A glutamate midway along a surface helix marked this site on D-aminoacyl-tRNA deacylase, an enzyme that removes D-amino acids from mischarged tRNAs. The binder, an 88-residue miniprotein, laid its β-sheet across that helix. Nothing was tested at the bench: the structures and all effects on binding were computed.

Target: MRAVIQAVSSASVRVNGGEPRSIGPGLVILLGVRDTDTLDIVPKLADKCAGLRIFKDENDKLNLSAKDLGYSALVVSQFTLYGDTKKGYRPSFIKAARAPLAVDAYELFLAEMNRQGLRDVQHGEFGADMQVSLVNEGPCTIVIDTDEWVHHS

Starting binder: RRAERWELDLRPSAAEPPDAVRRVARRLMRRQARLLARDPDAFSDGRLYASMVRLTDIEDADADYDLYLIARRDPAGRRVLRAYLVPA

Predicted starting complex, target first:
């Protein structure tokens, strides 16, 4: 799985031109699922995102997590994180998972995020036309690829 | 009044949990669906209800499992209780 995590002062998503689903301070998480992923890694990735120490403490050090601060998260399904750009200018998405795996992983990720003690967890809709707005505060952007976890102890 | 039944969907697990674990999971899903049916305003804002129960000391199981219970209304307004079994 891949996650692109941005520390935000605010964010929102519109699903199919509907009413915005909004958060204040917290995380925007763009979530991609690979065709070789299994569901057992999904709760571990959610825990990592909620616990990332990317917010400043009273000493201006990045020592606090969204979980510590009771901040919010906005989760958006984003298969294009598996865009392969090695050949020409048209990205290939062949490694991105399809339904049902992509949907199951997305839902399970949301389930664990809702358990992390955040103020609020907002989300997009899988496969919908979406518009995402955010203010990255820092800026601070973290990229996680769980394929790197297999080779670390 | 139409019966406001929650559709139960226990998703396949790559871990292939024992039948005893799946039986407990389905029993807990039915219990949760009955509780959800008593609250007609549950998830009216489109939010996902999520809980996790750790299944321990299950007969014929050599491992613990986490049961994730996910209740929502889909875009068609259907009430779905979906569940995932993940090794603890």
């Amino acid at each position: 799985m891949r996650a692109v995590i941005q520390a935000v002062s605010s964010a929102s998503v519109r699903v199919n031109g509907g009413e915005p689903r909004s958060i204040g301070p917290g995380l925007v998480i763009l979530l991609g699922v690979r065709d070789t992923d299994t569901l057992d890694i999904v709760p571990k990735l959610a825990d990592k995102c909620a616990g990332l120490r990317i917010f400043k403490d009273e000493n201006d050090k990045l020592n606090l997590s969204a979980k510590d601060l009771g901040y919010s998260a906005l989760v958006v399904s984003q298969f294009t994180l598996y865009g392969d750009t090695k050949k020409g200018y048209r990205p290939s998405f062949i490694k991105a998972a399809r339904a049902p795996l992509a949907v199951d992983a997305y839902e399970l990720f949301l389930a664990e995020m809702n358990r992390q003690g955040l103020r609020d967890v907002q989300h997009g809709e899988f496969g919908a036309d979406m518009q995402v707005s955010l203010v990255n505060e820092g800026p601070c952007t973290i990229v996680i690829d769980t394929d790197e976890w297999v080779h670390h102890s | 009044r139409r019966a406001e039944r929650w559709e139960l969907d226990l998703r396949p697990s790559a871990a292939e949990p024992p039948d005893a674990v799946r039986r407990v999971a389905r029993r807990l899903m039915r219990r949760q669906a009955r509780l959800l049916a008593r609250d007609p305003d549950a998830f009216s804002d489109g939010r996902l209800y999520a809980s996790m129960v750790r299944l321990t000391d299950i007969e014929d199981a050599d491992a613990d499992y986490d049961l994730y219970l996910i209740a929502r209304r889909d875009p068609a307004g259907r009430r779905v209780l979906r569940a995932y079994l993940v090794p603890a």

The glutamate was the target's E107, flanked along the helix by D104, L108, L110, A111, E112 and R115. The target's L39, D40 and P43 lay on one side, and a strand carrying D120, Q122 and H123 on the other. Every swap below was made in the binder, on the best design so far.

## Candidate 1: A50G/R82I

The binder's A50, on strand 2, rested against the target's A111, and R82, on strand 4, formed a salt bridge with E107. The variant was predicted to bind about as well as the start, which stayed in place. G50 only grazed the helix, I82 made no lasting contact, and the binder's R47 lost its salt bridge to D120. Neither bridge seemed indispensable, although one swap could have offset the other.

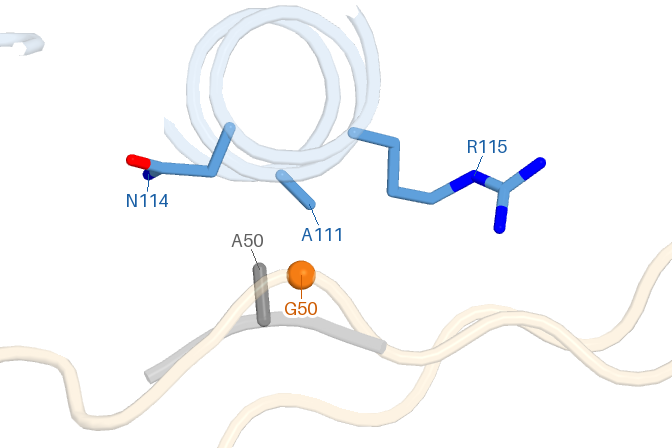
A50G beside the target's A111, N114 and R115, with the old side chain gray, the new one orange and target residues blue. Throughout, dashed lines are the polar contacts of just the one model drawn; the discussion ignores those that don't recur across predictions.

## Candidate 2: R47E/R82P/Y84F

The binder's loop residue R47 paired with D120, and R82 with E107. Y84, on strand 4, lay over the target's L39, D104, E107 and L108, hydrogen-bonding to both acids. Predicted affinity turned out far lower, and the binder could not be placed reliably. Any of the swaps could have been responsible: glutamate might repel D120, proline disrupts strands, and phenylalanine lacks the hydroxyl.

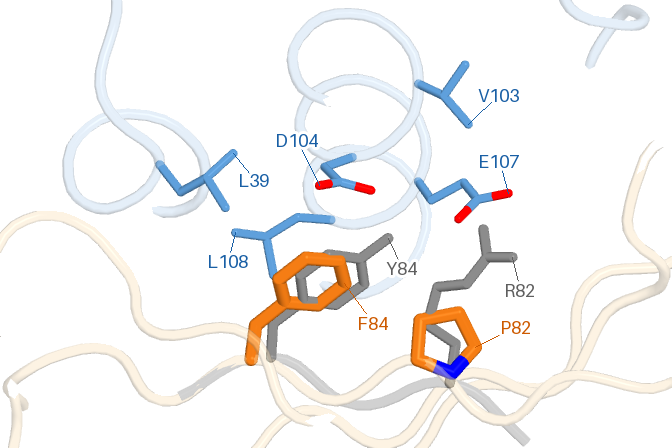
Y84F and R82P with the target's L39, D104, E107 and L108.

## Candidate 3: A50L/R82Y/Y84K

These swaps replaced the alanine against A111, the arginine on E107 and the tyrosine spanning L39 to L108. The modelled interaction was greatly weakened, with no trustworthy docking geometry. Leucine may have crowded the helix, and lysine, despite the nearby acids, would be a poor substitute for a flat ring, but the effects could not be separated.

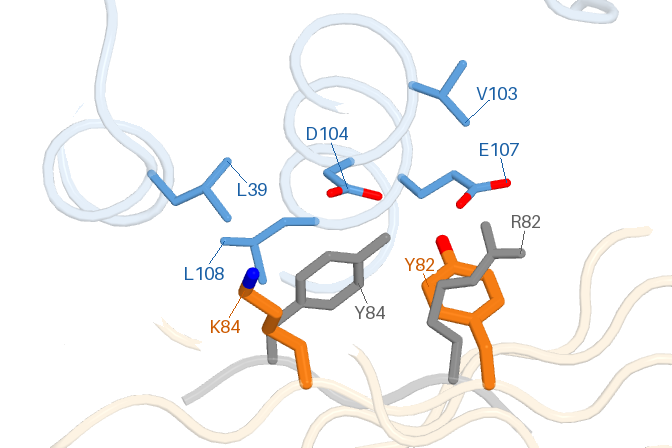
Y84K and R82Y near the target's L39, D104, E107 and L108.

## Candidate 4: F43V/L85V

Neither the binder's F43, in a loop, nor L85, on strand 4, had a persistent contact with the target. The variant was predicted to be a stronger binder and became the best design so far. The valines also stayed off the target, but the binder's V86 now reached L39, and P87 reached D40. Valine favors β-strands, so the sheet may have settled better, though neither swap was tested alone.

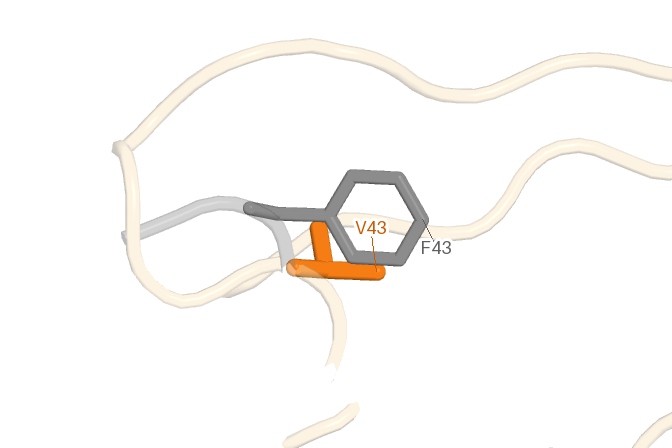
F43V, with no target residue close enough to be drawn.

## Candidate 5: A50V

Here the alanine facing the target's A111 was changed by itself. Computed affinity came out lower. V50 touched both A111 and R115, but the binder's R47 let go of D120, and L48 of L110. The branched side chain probably propped the sheet away from the helix, costing the neighboring loop its hold.

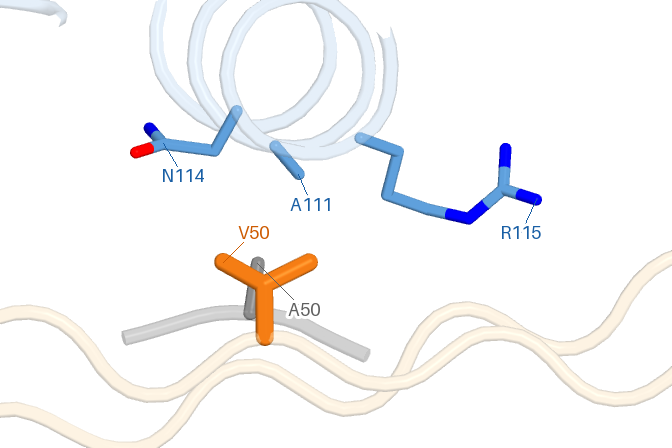
A50V with the target's A111, N114 and R115.

## Candidate 6: M52S/V80I

The binder's M52, on strand 2, lay along the target's R115, while V80, on strand 4, made no regular contact. The predicted interaction was weakened. S52 hardly reached R115, I80 stayed clear of the target, and the R47–D120 and V86–L39 contacts disappeared. Serine was plausibly too short to cover the arginine's aliphatic stem, although V80I may have contributed.

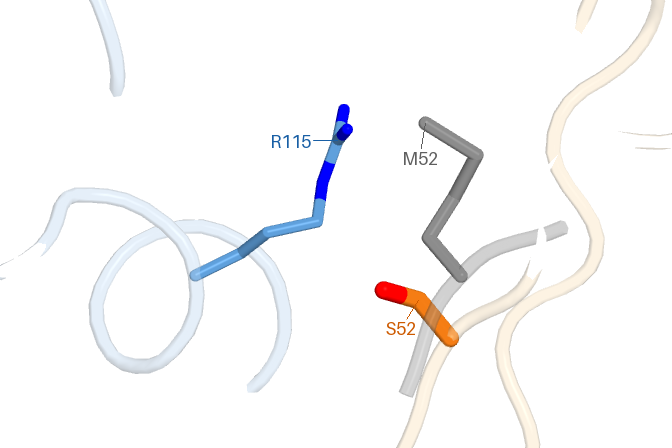
M52S next to the target's R115.

## Candidate 7: Y68F

The binder's Y68, on strand 3, sat against the target's P43, L108 and E112 and hydrogen-bonded to E112. The variant was predicted to be a much weaker binder. F68 kept only L108, and the R47–D120 and P87–D40 contacts went too. Since only a hydroxyl had been removed, its bond to E112 probably held the ring in position and helped seat the whole sheet.

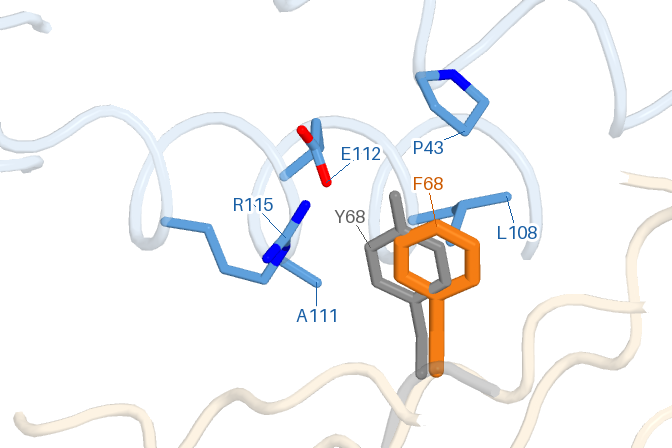
Y68F among the target's P43, L108, A111, E112 and R115.

## Candidate 8: R30E/R38S/L48V

R30 and R38, on the binder's first helix, were off the interface, whereas loop residue L48 leaned on the target's L110. Expected affinity turned out lower. V48 touched L110 and N114, and its loop gained contacts with D120, Q122 and H123. Across the interface, however, Y84 and V86 lost L39, and Y84 its hydrogen bond to D104. The binder may have rocked toward the target's strand, though the helix swaps also made it less positive against an acidic site.

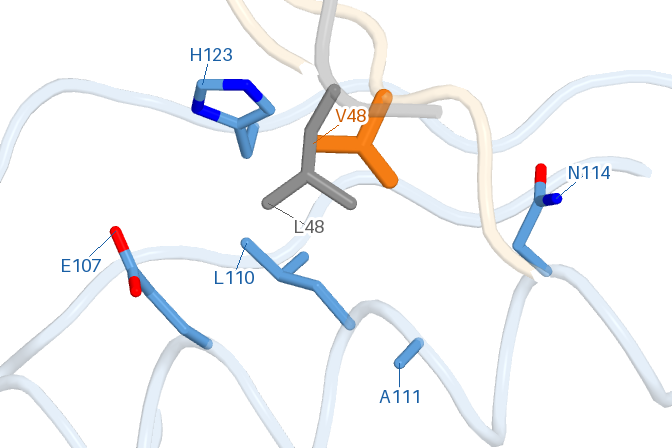
L48V with the target's L110, A111, N114 and H123.

## Candidate 9: R11H/R82K

The binder's R11, in a loop, formed a salt bridge with D104, as R82 did with E107. In the model, the interaction was greatly weakened. H11 still hydrogen-bonded to D104 and K82 still paired with E107, while P87 left D40. Trading a salt bridge for a bond from a mostly neutral histidine may have hurt, but the contacts did not explain so large a drop.

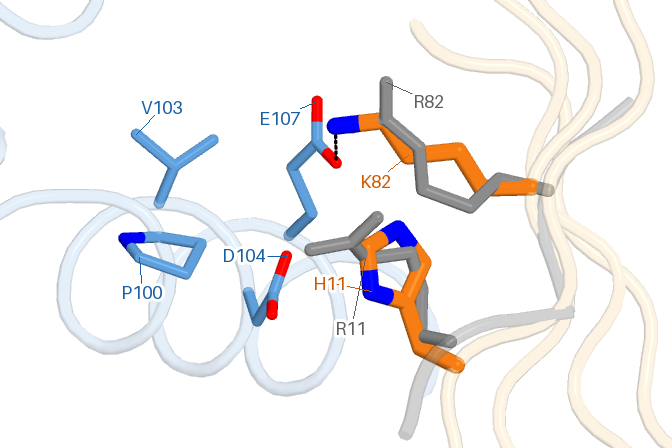
R82K and R11H near the target's P100, V103, D104 and E107.

## Candidate 10: E59P

E59 sat in a binder loop with no sustained target contact. The variant was predicted to be an equivalent binder and was not kept. P59 did not engage the target either, and the loop apparently tolerated a stiffer backbone.

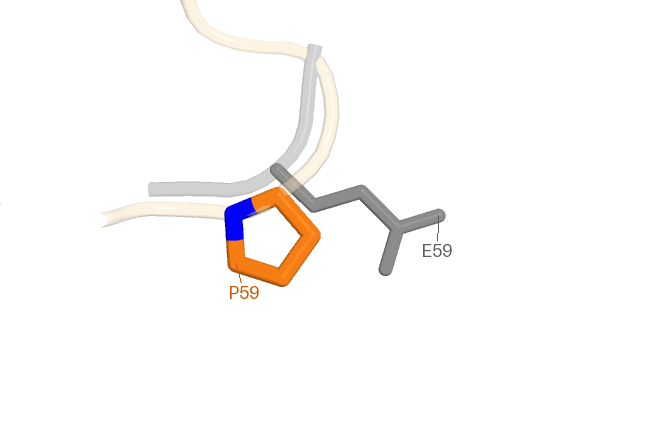
E59P, with no target residue within drawing range.

## Candidate 11: L48E/Y84A

The binder's L48 covered the target's L110, and Y84 bridged L39, D104, E107 and L108. Predicted affinity fell steeply, and no dependable arrangement of the complex emerged. A charge facing leucine and a gap in place of the ring would each be costly, so the blame could not be divided.

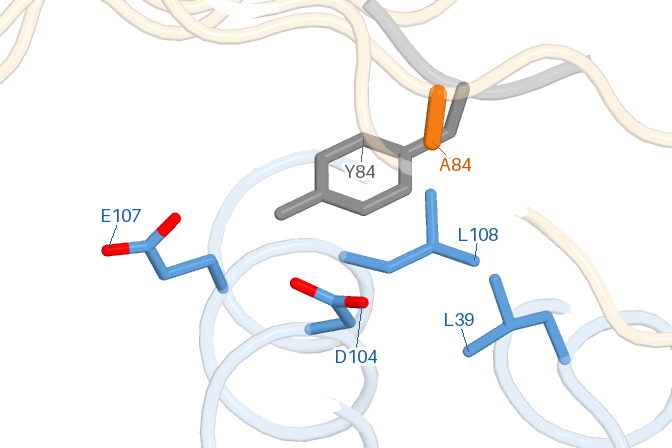
Y84A with the target's L39, D104, E107 and L108.

## Candidate 12: A14M/R47K/R82I

The binder's loop residue A14 just brushed the target's T38, while R47 and R82 paired with D120 and E107. The computed interaction was much weakened. M14 settled against T38, but K47 and I82 held nothing, and Y84 lost its hydrogen bond to E107. Candidate 1 had absorbed R82I and the loss of these same bridges, so the contacts gave no full explanation. K47, M14 or the combination may have been at fault.

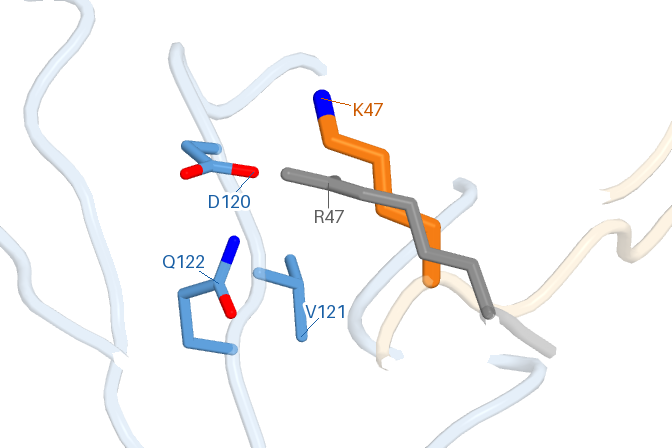
R47K beside the target's D120, V121 and Q122.

## Candidate 13: R47I/M52W/I70H

The binder's R47 paired with D120, M52 lay along R115, and I70, on strand 3, touched E107 and A111. The variant was predicted to be a far weaker binder, and its position on the target was uncertain. Two rings may have been too much for a closely fitting sheet, and the charge facing D120 had gone as well.

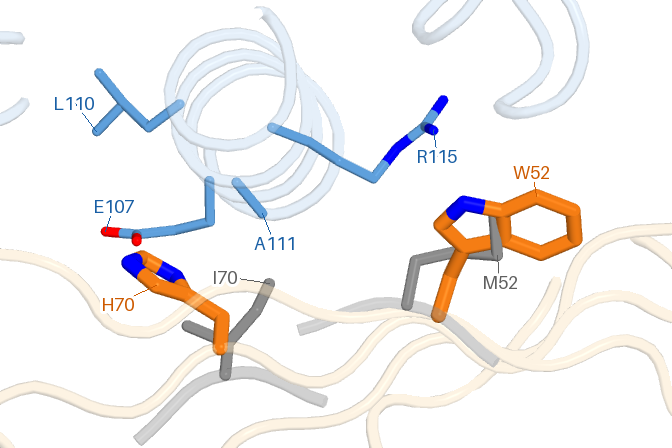
I70H and M52W with the target's E107, L110, A111 and R115.

## Candidate 14: I70V

This swap trimmed one carbon from the isoleucine over the target's E107 and A111. Modelled affinity turned out higher, and the variant became the best design so far. V70 kept only E107, the binder's Y68 gained R115, and Y84 gave up its hydrogen bond to D104. The smaller side chain probably let the sheet sit more comfortably, consistent with the cost of enlarging A50.

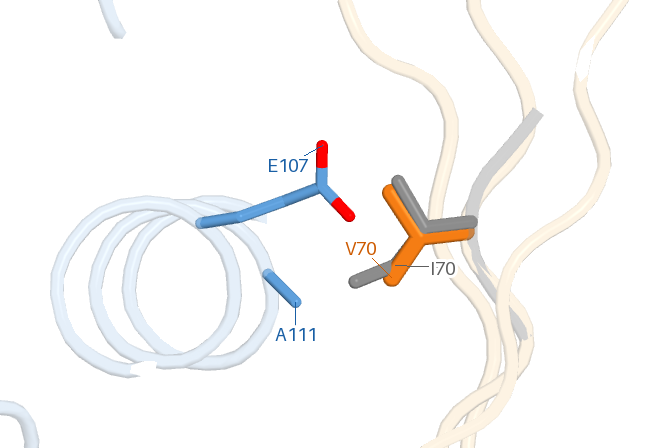
I70V against the target's E107 and A111.

## Candidate 15: E7D/Y49L/R73I

The binder's E7 on strand 1, Y49 on strand 2 and R73 in a loop all lacked stable target contacts. The predicted interaction was preserved, and the swaps were not carried forward. None of the new side chains engaged the target. The backbone of the binder's G46 gained a hydrogen bond to H123 while Y68 left R115, perhaps an even trade.

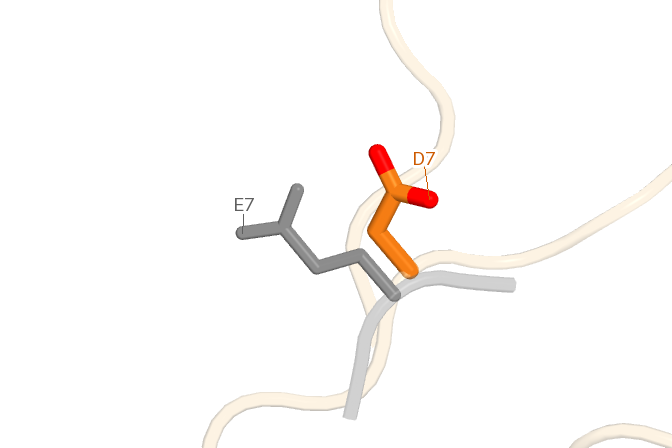
E7D, with no target residue near enough to show.

## Candidate 16: Y84L

The binder's Y84 still spanned L39, D104, E107 and L108, now hydrogen-bonding only to E107. The variant was predicted to be a much weaker binder. L84 kept D104, E107 and L108 but lost L39 and the hydrogen bond. Neighboring contacts reshuffled, with V70 leaving E107 and V86 meeting L108. This single swap suggested that hydrophobic bulk could not replace tyrosine's reach and polar tip, in keeping with the earlier variants carrying F, K or A here.

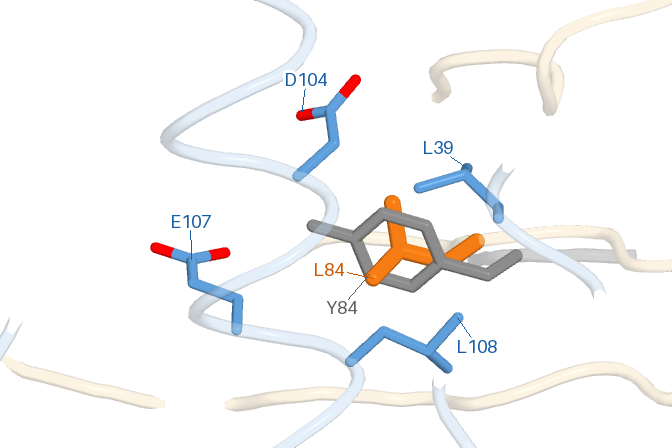
Y84L with the target's L39, D104, E107 and L108.

## Candidate 17: R11L

The arginine paired with the target's D104 was now changed alone. Computed affinity came out lower. L11 scarcely met D104, and the binder's Y68 slipped off R115. As with histidine, the salt bridge was gone, which suggested that a long, positive side chain suited this aspartate.

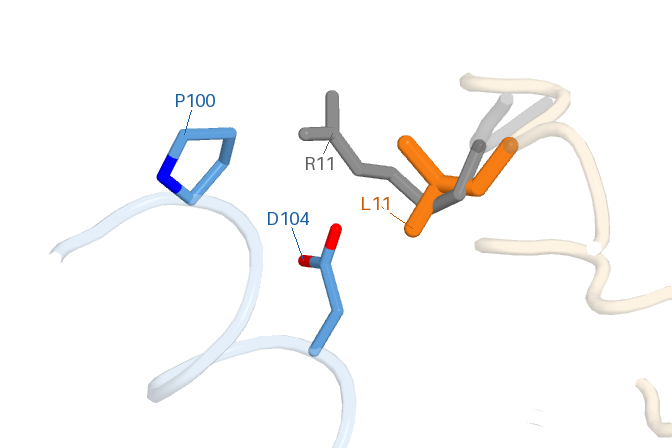
R11L near the target's P100 and D104.

## Candidate 18: S51T/D57G/A76D

The binder's S51, on strand 2, skimmed the target's R115, and loop residues D57 and A76 had no consistent contact. The predicted interaction was strengthened, and all three swaps were kept. None of the new residues held the target, but G46 formed a backbone hydrogen bond with H123 and R47 lay against Q122, while Y68 left R115. Threonine suits strands, and glycine and aspartate suit turns, so the gain may have come through the binder's fold. Candidate 15 had also reached H123 without benefit, making that bond an unlikely sole cause.

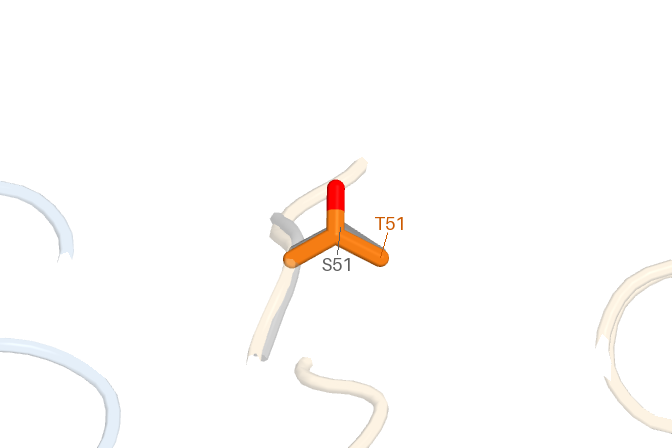
S51T, with no target residue close enough to appear.

## The final design

Candidate 18 was the best overall, carrying F43V/S51T/D57G/I70V/A76D/L85V. It was predicted to bind far better than the start, with a confidently modelled interface. Of its swaps, only I70V lay squarely on the binding face.

Final binder: RRAERWELDLRPSAAEPPDAVRRVARRLMRRQARLLARDPDAVSDGRLYATMVRLTGIEDADADYDLYLVARRDPDGRRVLRAYVVPA

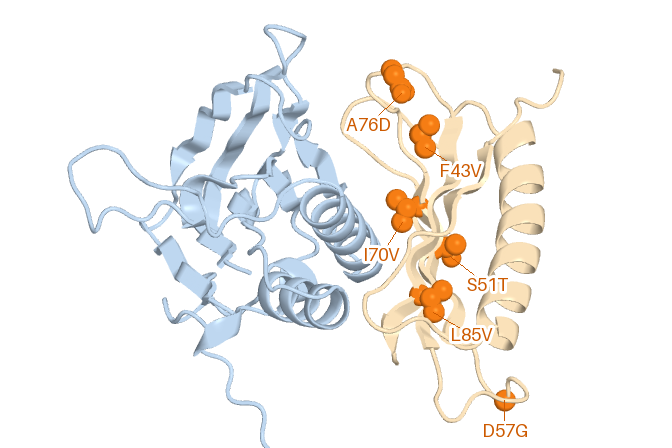
The final complex, with the target pale blue, the binder pale orange and side chains that differ from the start as orange spheres.

## What this target wants

The predictions favored two binder tyrosines, each laying its ring on the target's L108 and offering its hydroxyl to a glutamate: Y68 to E112, and Y84 to E107. Phenylalanine at 68 and leucine at 84 were each very costly alone. Between sheet and helix they favored small side chains, with alanine over valine at 50 and valine over isoleucine at 70. Nonpolar contacts completed the face, with the binder's L48 on L110, M52 along R115 and V86 on L39, though none was tested in isolation.

Around the edge, the predictions favored arginines facing the target's acids. The evidence was clearest for R11 on D104, and less direct for R47 on D120. R82 on E107 could be replaced in one combination, and R72, which paired with E107 and E125 in the final model, was never varied. The binder's D74 ended up close to E107, a possible repulsion left untested.

The changes to avoid were removing either tyrosine, adding bulk against A111 and stripping positive charge from the rim. With those features respected, the predictions favored a slightly trimmed center and some strand- and turn-friendly swaps away from the contact surface.